Mutational Analysis of a Minibinder Against a Lipopolysaccharide Galactosyltransferase

A loop tryptophan was the most distinctive residue of the site studied on bacterial lipopolysaccharide 1,6-galactosyltransferase. The site also took in a helix, several hydrophobic strand residues and neighboring loops. The starting design was a helical minibinder of 63 residues.

Target sequence: MKIAFIGEAVSGFGGMETVISNVIYTFENSSPKINCEMFFFCRNDKMDKAWLKEIKYAQSFSNIKLSFLRRAKHVYNFSQWLKETSPDIVICIDVISCLYANKARKKSGKQFTIFSWPHFSLDHKKHAECITYADYHLAISSGIKEQMMARGISAQKY

Starting binder sequence: NERIELLQQTQRLLREGGRMNILIAQLYLMIAKASKDRSPDDPDADEIRRMIAEGDRLMEAAQ

Predicted structure:
């Protein structure tokens, strides 16, 4: 089994990075072993990578001024990576990555399950509506669960 | 059966408790749920269904 964790560029020194690193370590040392990779949607190559240590990762670079073209380049780059990598599951660590995963699944012709895994409140979050592009949802707290319900997400999917 | 192994690990993690164990258990349980309909003729289908229901009960109690 292969799981891809995807998101926009991160700071490299947050609580989310620690949680993801611990989850990946646990999955790769589990029985059965779960192989994990990361994919990042970046403007440039300035993202801190020290926290990744031995985690296998790739990046998409897009700095196009028009947002829809910038996003289309990310979708294209991710779709090519999906064709090479063939993950069984994609876990989105932010809301916009749910959009990227949904569109790239169509472009790649790959069949994988998309999970949203928001680490921050969805209230007043830019692009929070993109969470509905995922197939299933992982609520890390009762507060986030309530926010998902308020957005019309079915109880069977969380 | 990988689903049974994931569900056994889920139950152990939920009984041990702790925030990280609950997160990992949630991921394991959701992976098992997403895969449950792949093999309707699986001889373990009833056991897997029961273990998913127990995982849901333990998850609710842990939160």
């Amino acid at each position: 089994m292969k799981i891809a964790f995807i998101g926009e560029a991160v700071s490299g020194f947050g609580g989310m990075e620690t949680v993801i690193s611990n989850v990946i370590y646990t999955f790769e040392n589990s029985s059965p072993k779960i192989n994990c990779e990361m994919f990042f949607f970046c403007r440039n190559d300035k993202m801190d990578k020290a926290w990744l240590k031995e985690i296998k990762y790739a990046q998409s670079f897009s700095n196009i001024k028009l947002s829809f073209l910038r996003r289309a380049k990310h979708v294209y780059n991710f779709s090519q990576w999906l064709k090479e990598t063939s993950p069984d599951i994609v876990i989105c660590i932010d809301v916009i990555s749910c959009l990227y995963a949904n569109k790239a699944r169509k472009k790649s012709g790959k069949q994988f399950t998309i999970f949203s895994w928001p680490h921050f409140s969805l209230d007043h979050k830019k692009h929070a509506e993109c969470i509905t592009y995922a197939d299933y949802h992982l609520a890390i707290s009762s507060g986030i669960k309530e926010q998902m319900m308020a957005r019309g997400i079915s109880a069977q999917k969380y | 059966n990988e689903r049974i192994e994931l569900l056994q690990q889920t139950q152990r993690l939920l009984r041990e408790g702790g925030r990280m164990n609950i997160l990992i258990a949630q991921l394991y349980l959701m992976i098992a749920k997403a895969s449950k309909d792949r093999s309707p003729d699986d001889p373990d289908a009833d056991e897997i269904r029961r273990m998913i229901a127990e995982g849901d009960r333990l998850m609710e109690a842990a939160q």

All structures and outcomes were computed rather than measured, the effect of each mutation being inferred from the quality of a predicted interface. Initially, the binder's first helix met the target loop at S31 and P32, while its second helix lay across target residues including V23, F27, L138 and the tryptophan, W117. Each candidate was made from, and compared with, the best design so far, termed the incumbent. Mutations always refer to the binder.

1. The I24A variant, set against the starting design, was a weaker predicted binder. In the second helix, I24 had rested on target T26. The variant could not be placed on the target with confidence, so its contacts were unknown, but alanine was plausibly too short to cover the target helix.

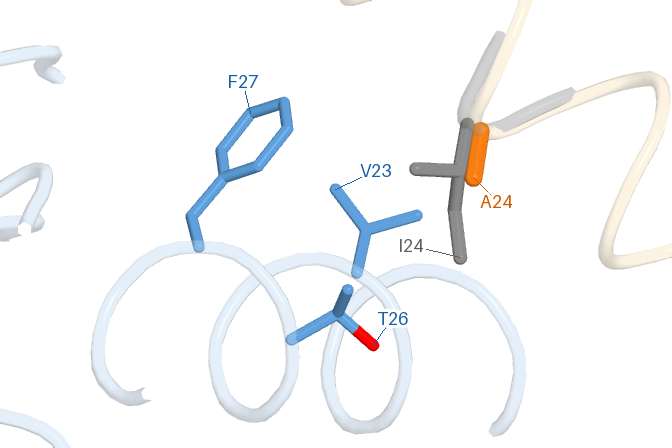
I24A laid onto the earlier design's pose near target V23, T26 and F27, with the old side chain gray, the new one orange and target residues blue. Each close-up shows one of several predicted models, with close polar atoms joined by dashes; some don't hold up in repeat predictions, and the text doesn't count them.

2. E2M was a predicted gain for binding and was carried forward. Near the start of the first helix, glutamate had touched target P32; methionine kept that contact and also reached target M1. A flexible, nonpolar side chain probably suited these nonpolar neighbors better than a charged one. Binder Y28 also gained a hydrogen bond to target S30.

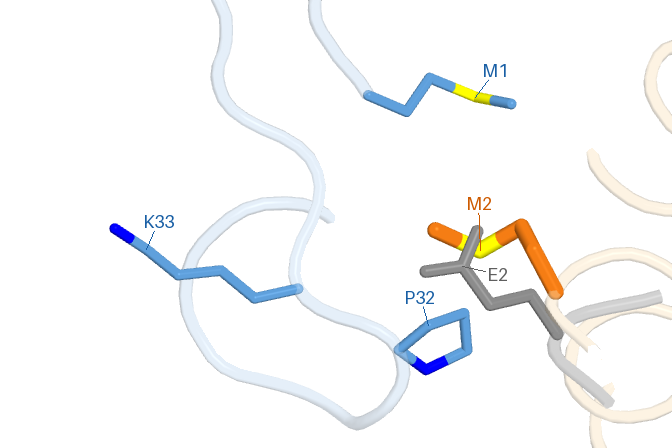
E2M with target M1, P32 and K33.

3. When L23E was modeled, the complex was greatly stabilized, and this candidate became the incumbent. The second-helix leucine had lain against target W117, whereas glutamate lay against target V19. Binder E5 gained a hydrogen bond to target S31, binder M20 met target V19, and binder Y28 exchanged its bond to target S30 for contact with T26. The local contacts did not explain so large a gain, which may have reflected better seating of the whole binder.

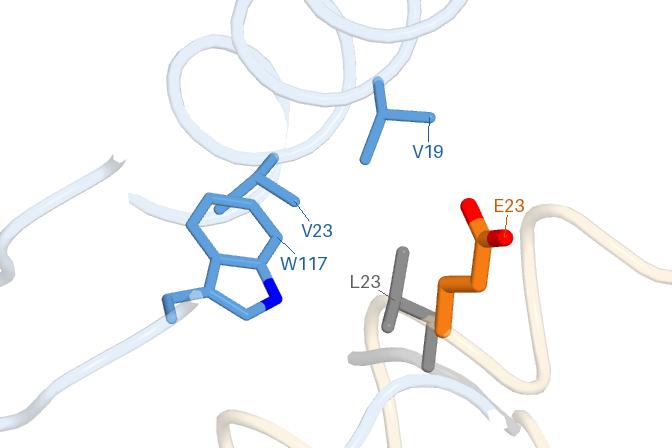
L23E with target V19, V23 and W117.

4. Per the model, I31M with A34R probably lowered affinity sharply. In the second helix, M31 retained the isoleucine's contacts with target I3, F27 and I89 but lost M1. R34 stayed on target F115 and Y136 and added a hydrogen bond to the backbone of Q156. Either the loss of a branched side chain or a bulky charge beside aromatic rings could have been responsible.

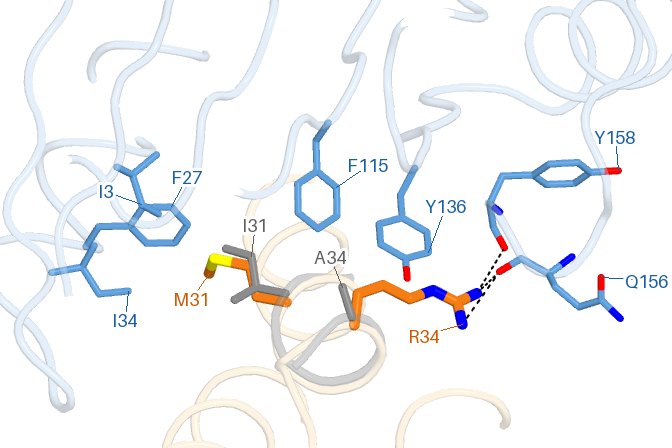
I31M and A34R with target I3, F27, I34, F115, Y136, Q156 and Y158.

5. The L27P variant was predicted to be a much weaker binder than the incumbent. From the middle of the second helix, leucine had reached target F5, V23, F27, W117 and L138; proline lost F5 and W117. Proline also lacks the amide hydrogen needed for helical hydrogen bonding, so it may have distorted the helix at the center of the interface.

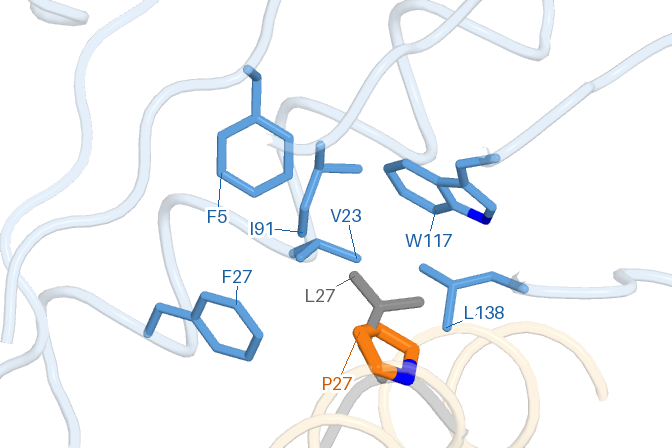
L27P with target F5, V23, F27, I91, W117 and L138.

6. M2I with I31M was a large loss for predicted binding. Binder M2 had covered target M1 and P32, and binder I31 had occupied the patch formed by target M1, I3, F27 and I89. No reliable arrangement of the complex emerged. I31M had now featured in two poor candidates, which cast suspicion on it without isolating its effect.

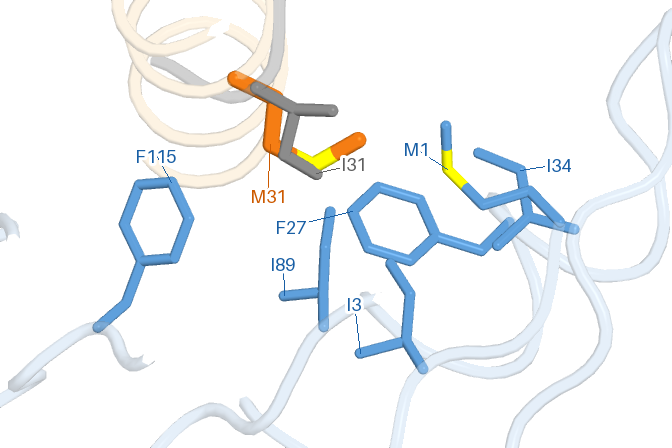
I31M with target M1, I3, F27, I34, I89 and F115.

7. When M2R and I31L were modeled together, the complex was strongly destabilized. R2 kept target M1 but left P32, while L31 exchanged target M1 for F115. The first helix also lost the hydrogen bond from E5 to target S31 and the contact of L6 with target P32. Its apparent loosening from the loop offered one explanation, although the altered shape at position 31 offered another.

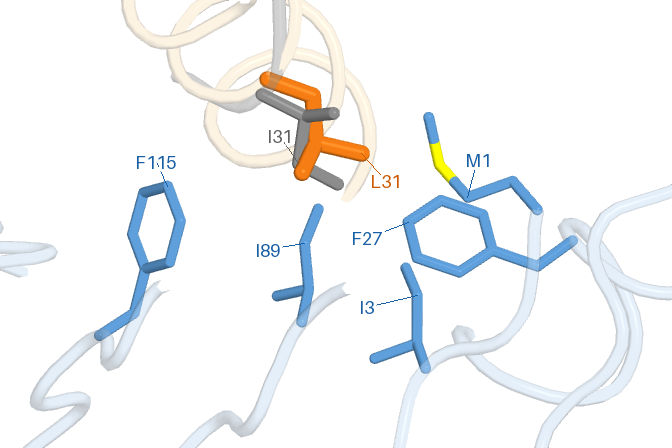
I31L with target M1, I3, F27, I89 and F115.

8. Per the model, Q26R with M30G probably raised affinity, and both second-helix mutations were carried forward. Arginine preserved the glutamine's hydrogen bond to the backbone of target A139 and laid its long side chain along L138, A139 and I140. Glycine only grazed target F115 and L138, where methionine had packed, and binder E23 gained contact with target I140. Removing bulk may have let the helix settle closer, but the two contributions could not be separated.

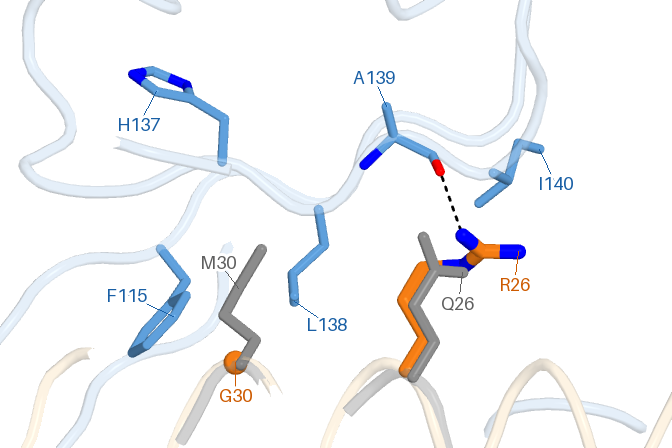
Q26R and M30G with target F115, H137, L138, A139 and I140.

9. The E23M and I24V variant, set against the new incumbent, was a weaker predicted binder. In that incumbent, E23 formed a hydrogen bond to target W117; methionine touched the tryptophan, V19 and I140 but lost the bond. The shorter V24 kept target V23 and T26 but no longer reached N22. Binder M20 also left target T18, and binder R26 left target L138. The result was consistent with a preference for a polar partner to the indole, for a larger residue at 24, or both.

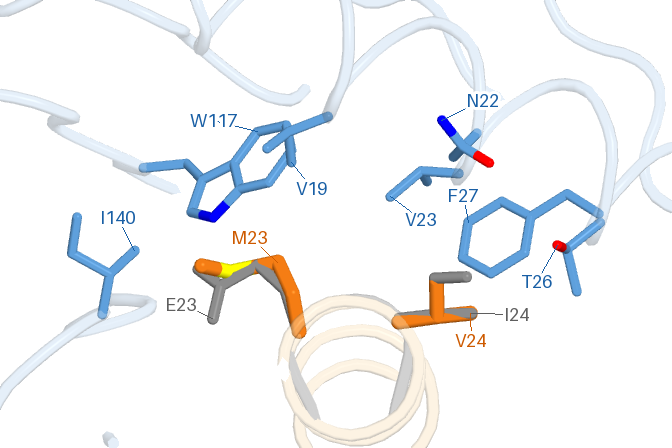
E23M and I24V with target V19, N22, V23, T26, F27, W117 and I140.

10. T10F with L27P was a large predicted loss for binding. In the first helix, T10 had made no lasting contact, and phenylalanine reached target F27. P27 again lost target F5, though it kept W117 this time, while binder E5 left target S31 and P32 and binder M2 left target M1. Since proline alone had been very damaging, it was the likely cause, and the added aromatic contact did not rescue it.

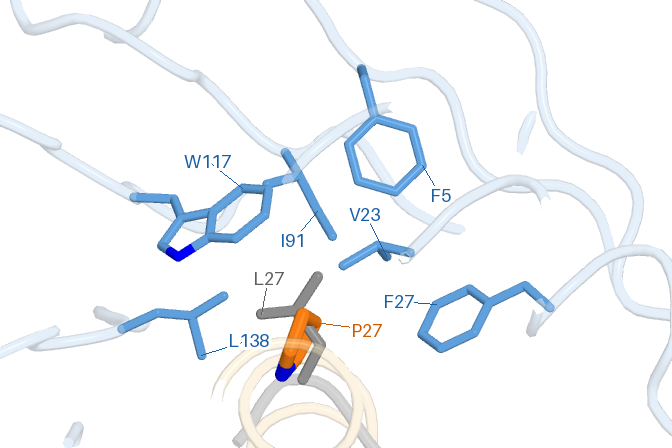
L27P with target F5, V23, F27, I91, W117 and L138.

11. When R26H and G30M were modeled, the complex was destabilized. Histidine touched only target L138, giving up I140 and the hydrogen bond to A139. The restored methionine reached target L138, K157 and Y158. Binder D37 and R38 gained hydrogen bonds to target Y136 and T113, respectively, but binder M20, I24 and L27 lost target T18, N22 and F5. The second helix may have shifted, trading central packing for peripheral bonds.

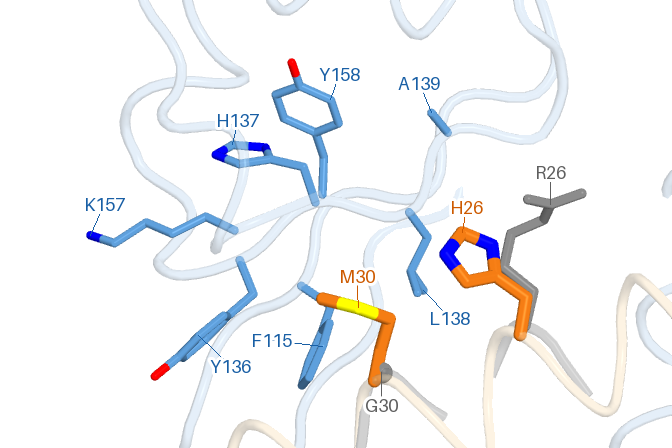
R26H and G30M with target F115, Y136, H137, L138, A139, K157 and Y158.

12. Per the model, L6N probably reduced affinity severely. Leucine had rested on target P32, whereas asparagine found no stable partner. Binder E5 and Q9 both lost their hydrogen bonds to target S31, and E5 also left P32. Nonpolar contact with the proline ring thus appeared to hold the first helix where its polar neighbors could engage the loop.

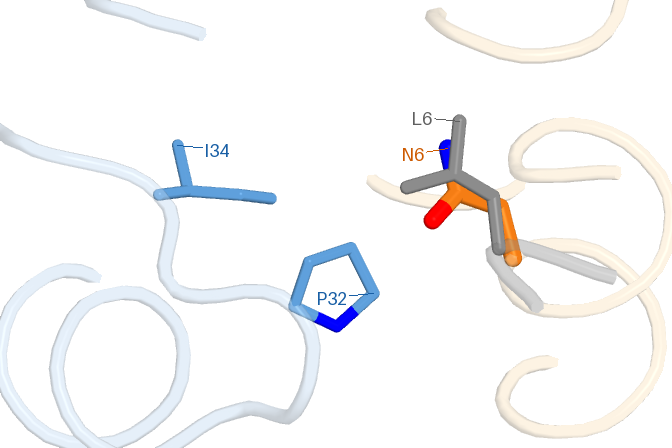
L6N with target P32 and I34.

13. The R26L variant was predicted to bind about as well as the incumbent and was not adopted. Leucine covered target L138, A139 and I140 without the arginine's hydrogen bond. Binder Q63 instead bonded to the backbone of target A139 and touched S141, while binder E23 lost target I140. Covering this loop seemed to matter more than charge, although Q63 may have compensated.

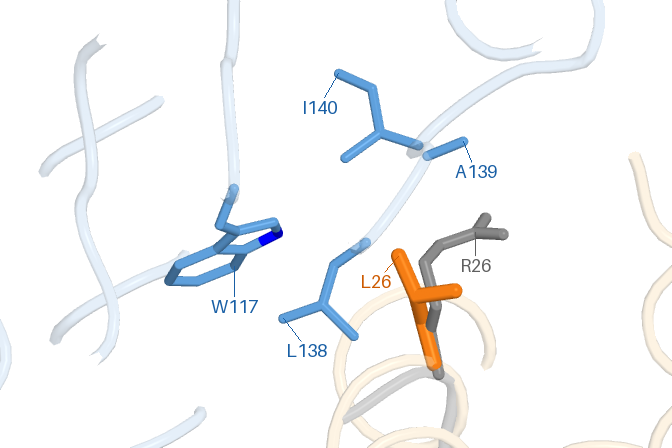
R26L with target W117, L138, A139 and I140.

14. A34F was binding-neutral in the prediction, and alanine was retained. Phenylalanine kept the contacts with target F115 and Y136 and extended to Q156, K157 and Y158. This edge of the site evidently had room for a large ring, but the added contacts brought no clear benefit.

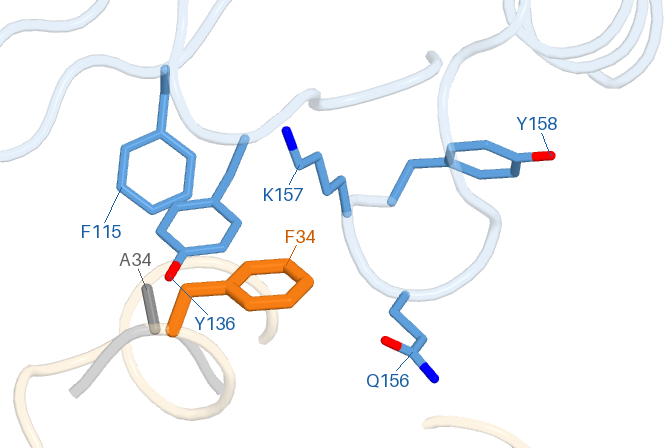
A34F with target F115, Y136, Q156, K157 and Y158.

15. When E5T was modeled, the complex was destabilized. Glutamate had formed a hydrogen bond to target S31 and lain against P32; threonine scarcely reached either. Binder L6 also lost target P32, and binder Q9 lost its bond to the backbone of target S31. A short, β-branched side chain, less suited to a helix, probably weakened the whole attachment to this loop.

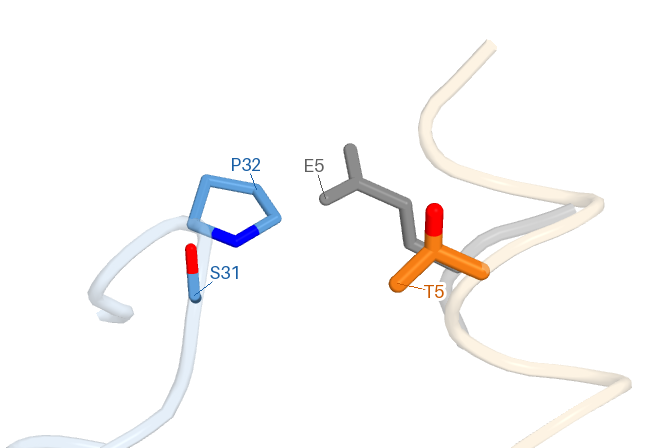
E5T with target S31 and P32.

16. Per the model, L27V probably left affinity about the same, and leucine was retained. Valine kept target V23, F27, W117 and L138 but lost F5, while binder E23 lost target I140 and binder R26 lost target L138. Because valine was tolerated without reaching target F5, the earlier proline penalty more likely arose from backbone disruption than from reduced size.

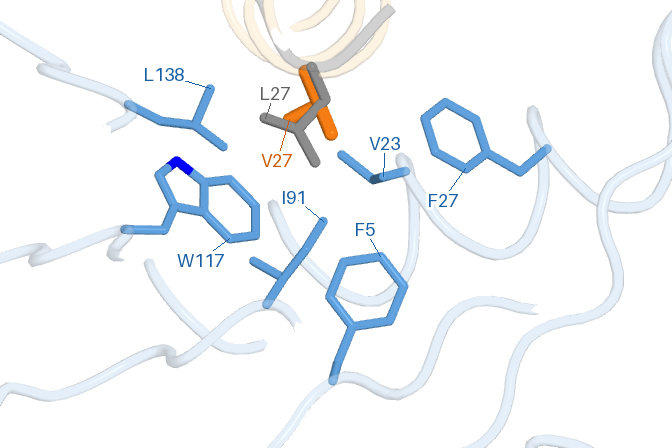
L27V with target F5, V23, F27, I91, W117 and L138.

The best design overall was candidate 8, which carried E2M, L23E, Q26R and M30G. Its interface was confidently predicted, and its computed binding was far better than that of the starting design.

Final binder sequence: NMRIELLQQTQRLLREGGRMNIEIARLYLGIAKASKDRSPDDPDADEIRRMIAEGDRLMEAAQ

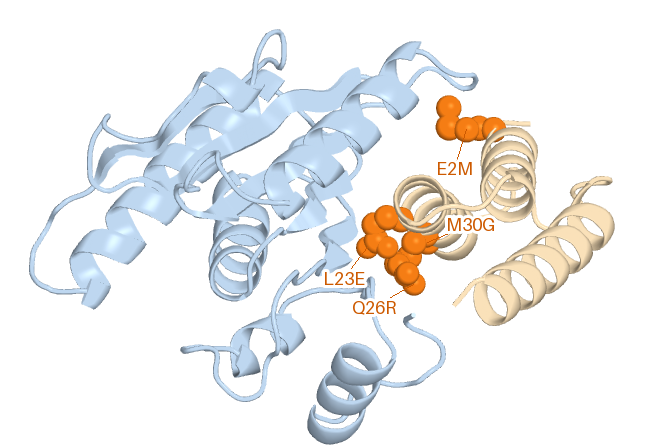
The final complex, with the target pale blue, the binder pale orange and side chains that differ from the start shown as orange spheres.

The predictions favored an unbroken second helix with a hydrophobic face: isoleucine at 24 on the target helix, leucine or valine at 27 between target V23, F27, W117 and L138, and isoleucine at 31 against target F27 and I89. Glutamate was preferred at 23, near target V19 and W117. Position 26 accepted arginine or leucine along target L138 to I140, both alongside glycine at 30, while 34 tolerated alanine or phenylalanine. In the first helix, the predictions favored methionine at 2 and leucine at 6 on target P32, with E5 and Q9 hydrogen-bonded to target S31.

The clearest things to avoid were proline at 27, a small polar residue at 6, and shortening at 5 or 24. Replacing I31 also appeared risky, although it was never tested alone. Added peripheral contacts did not by themselves improve predicted binding; the favored designs kept both the central packing and the hold on the target's S31–P32 loop.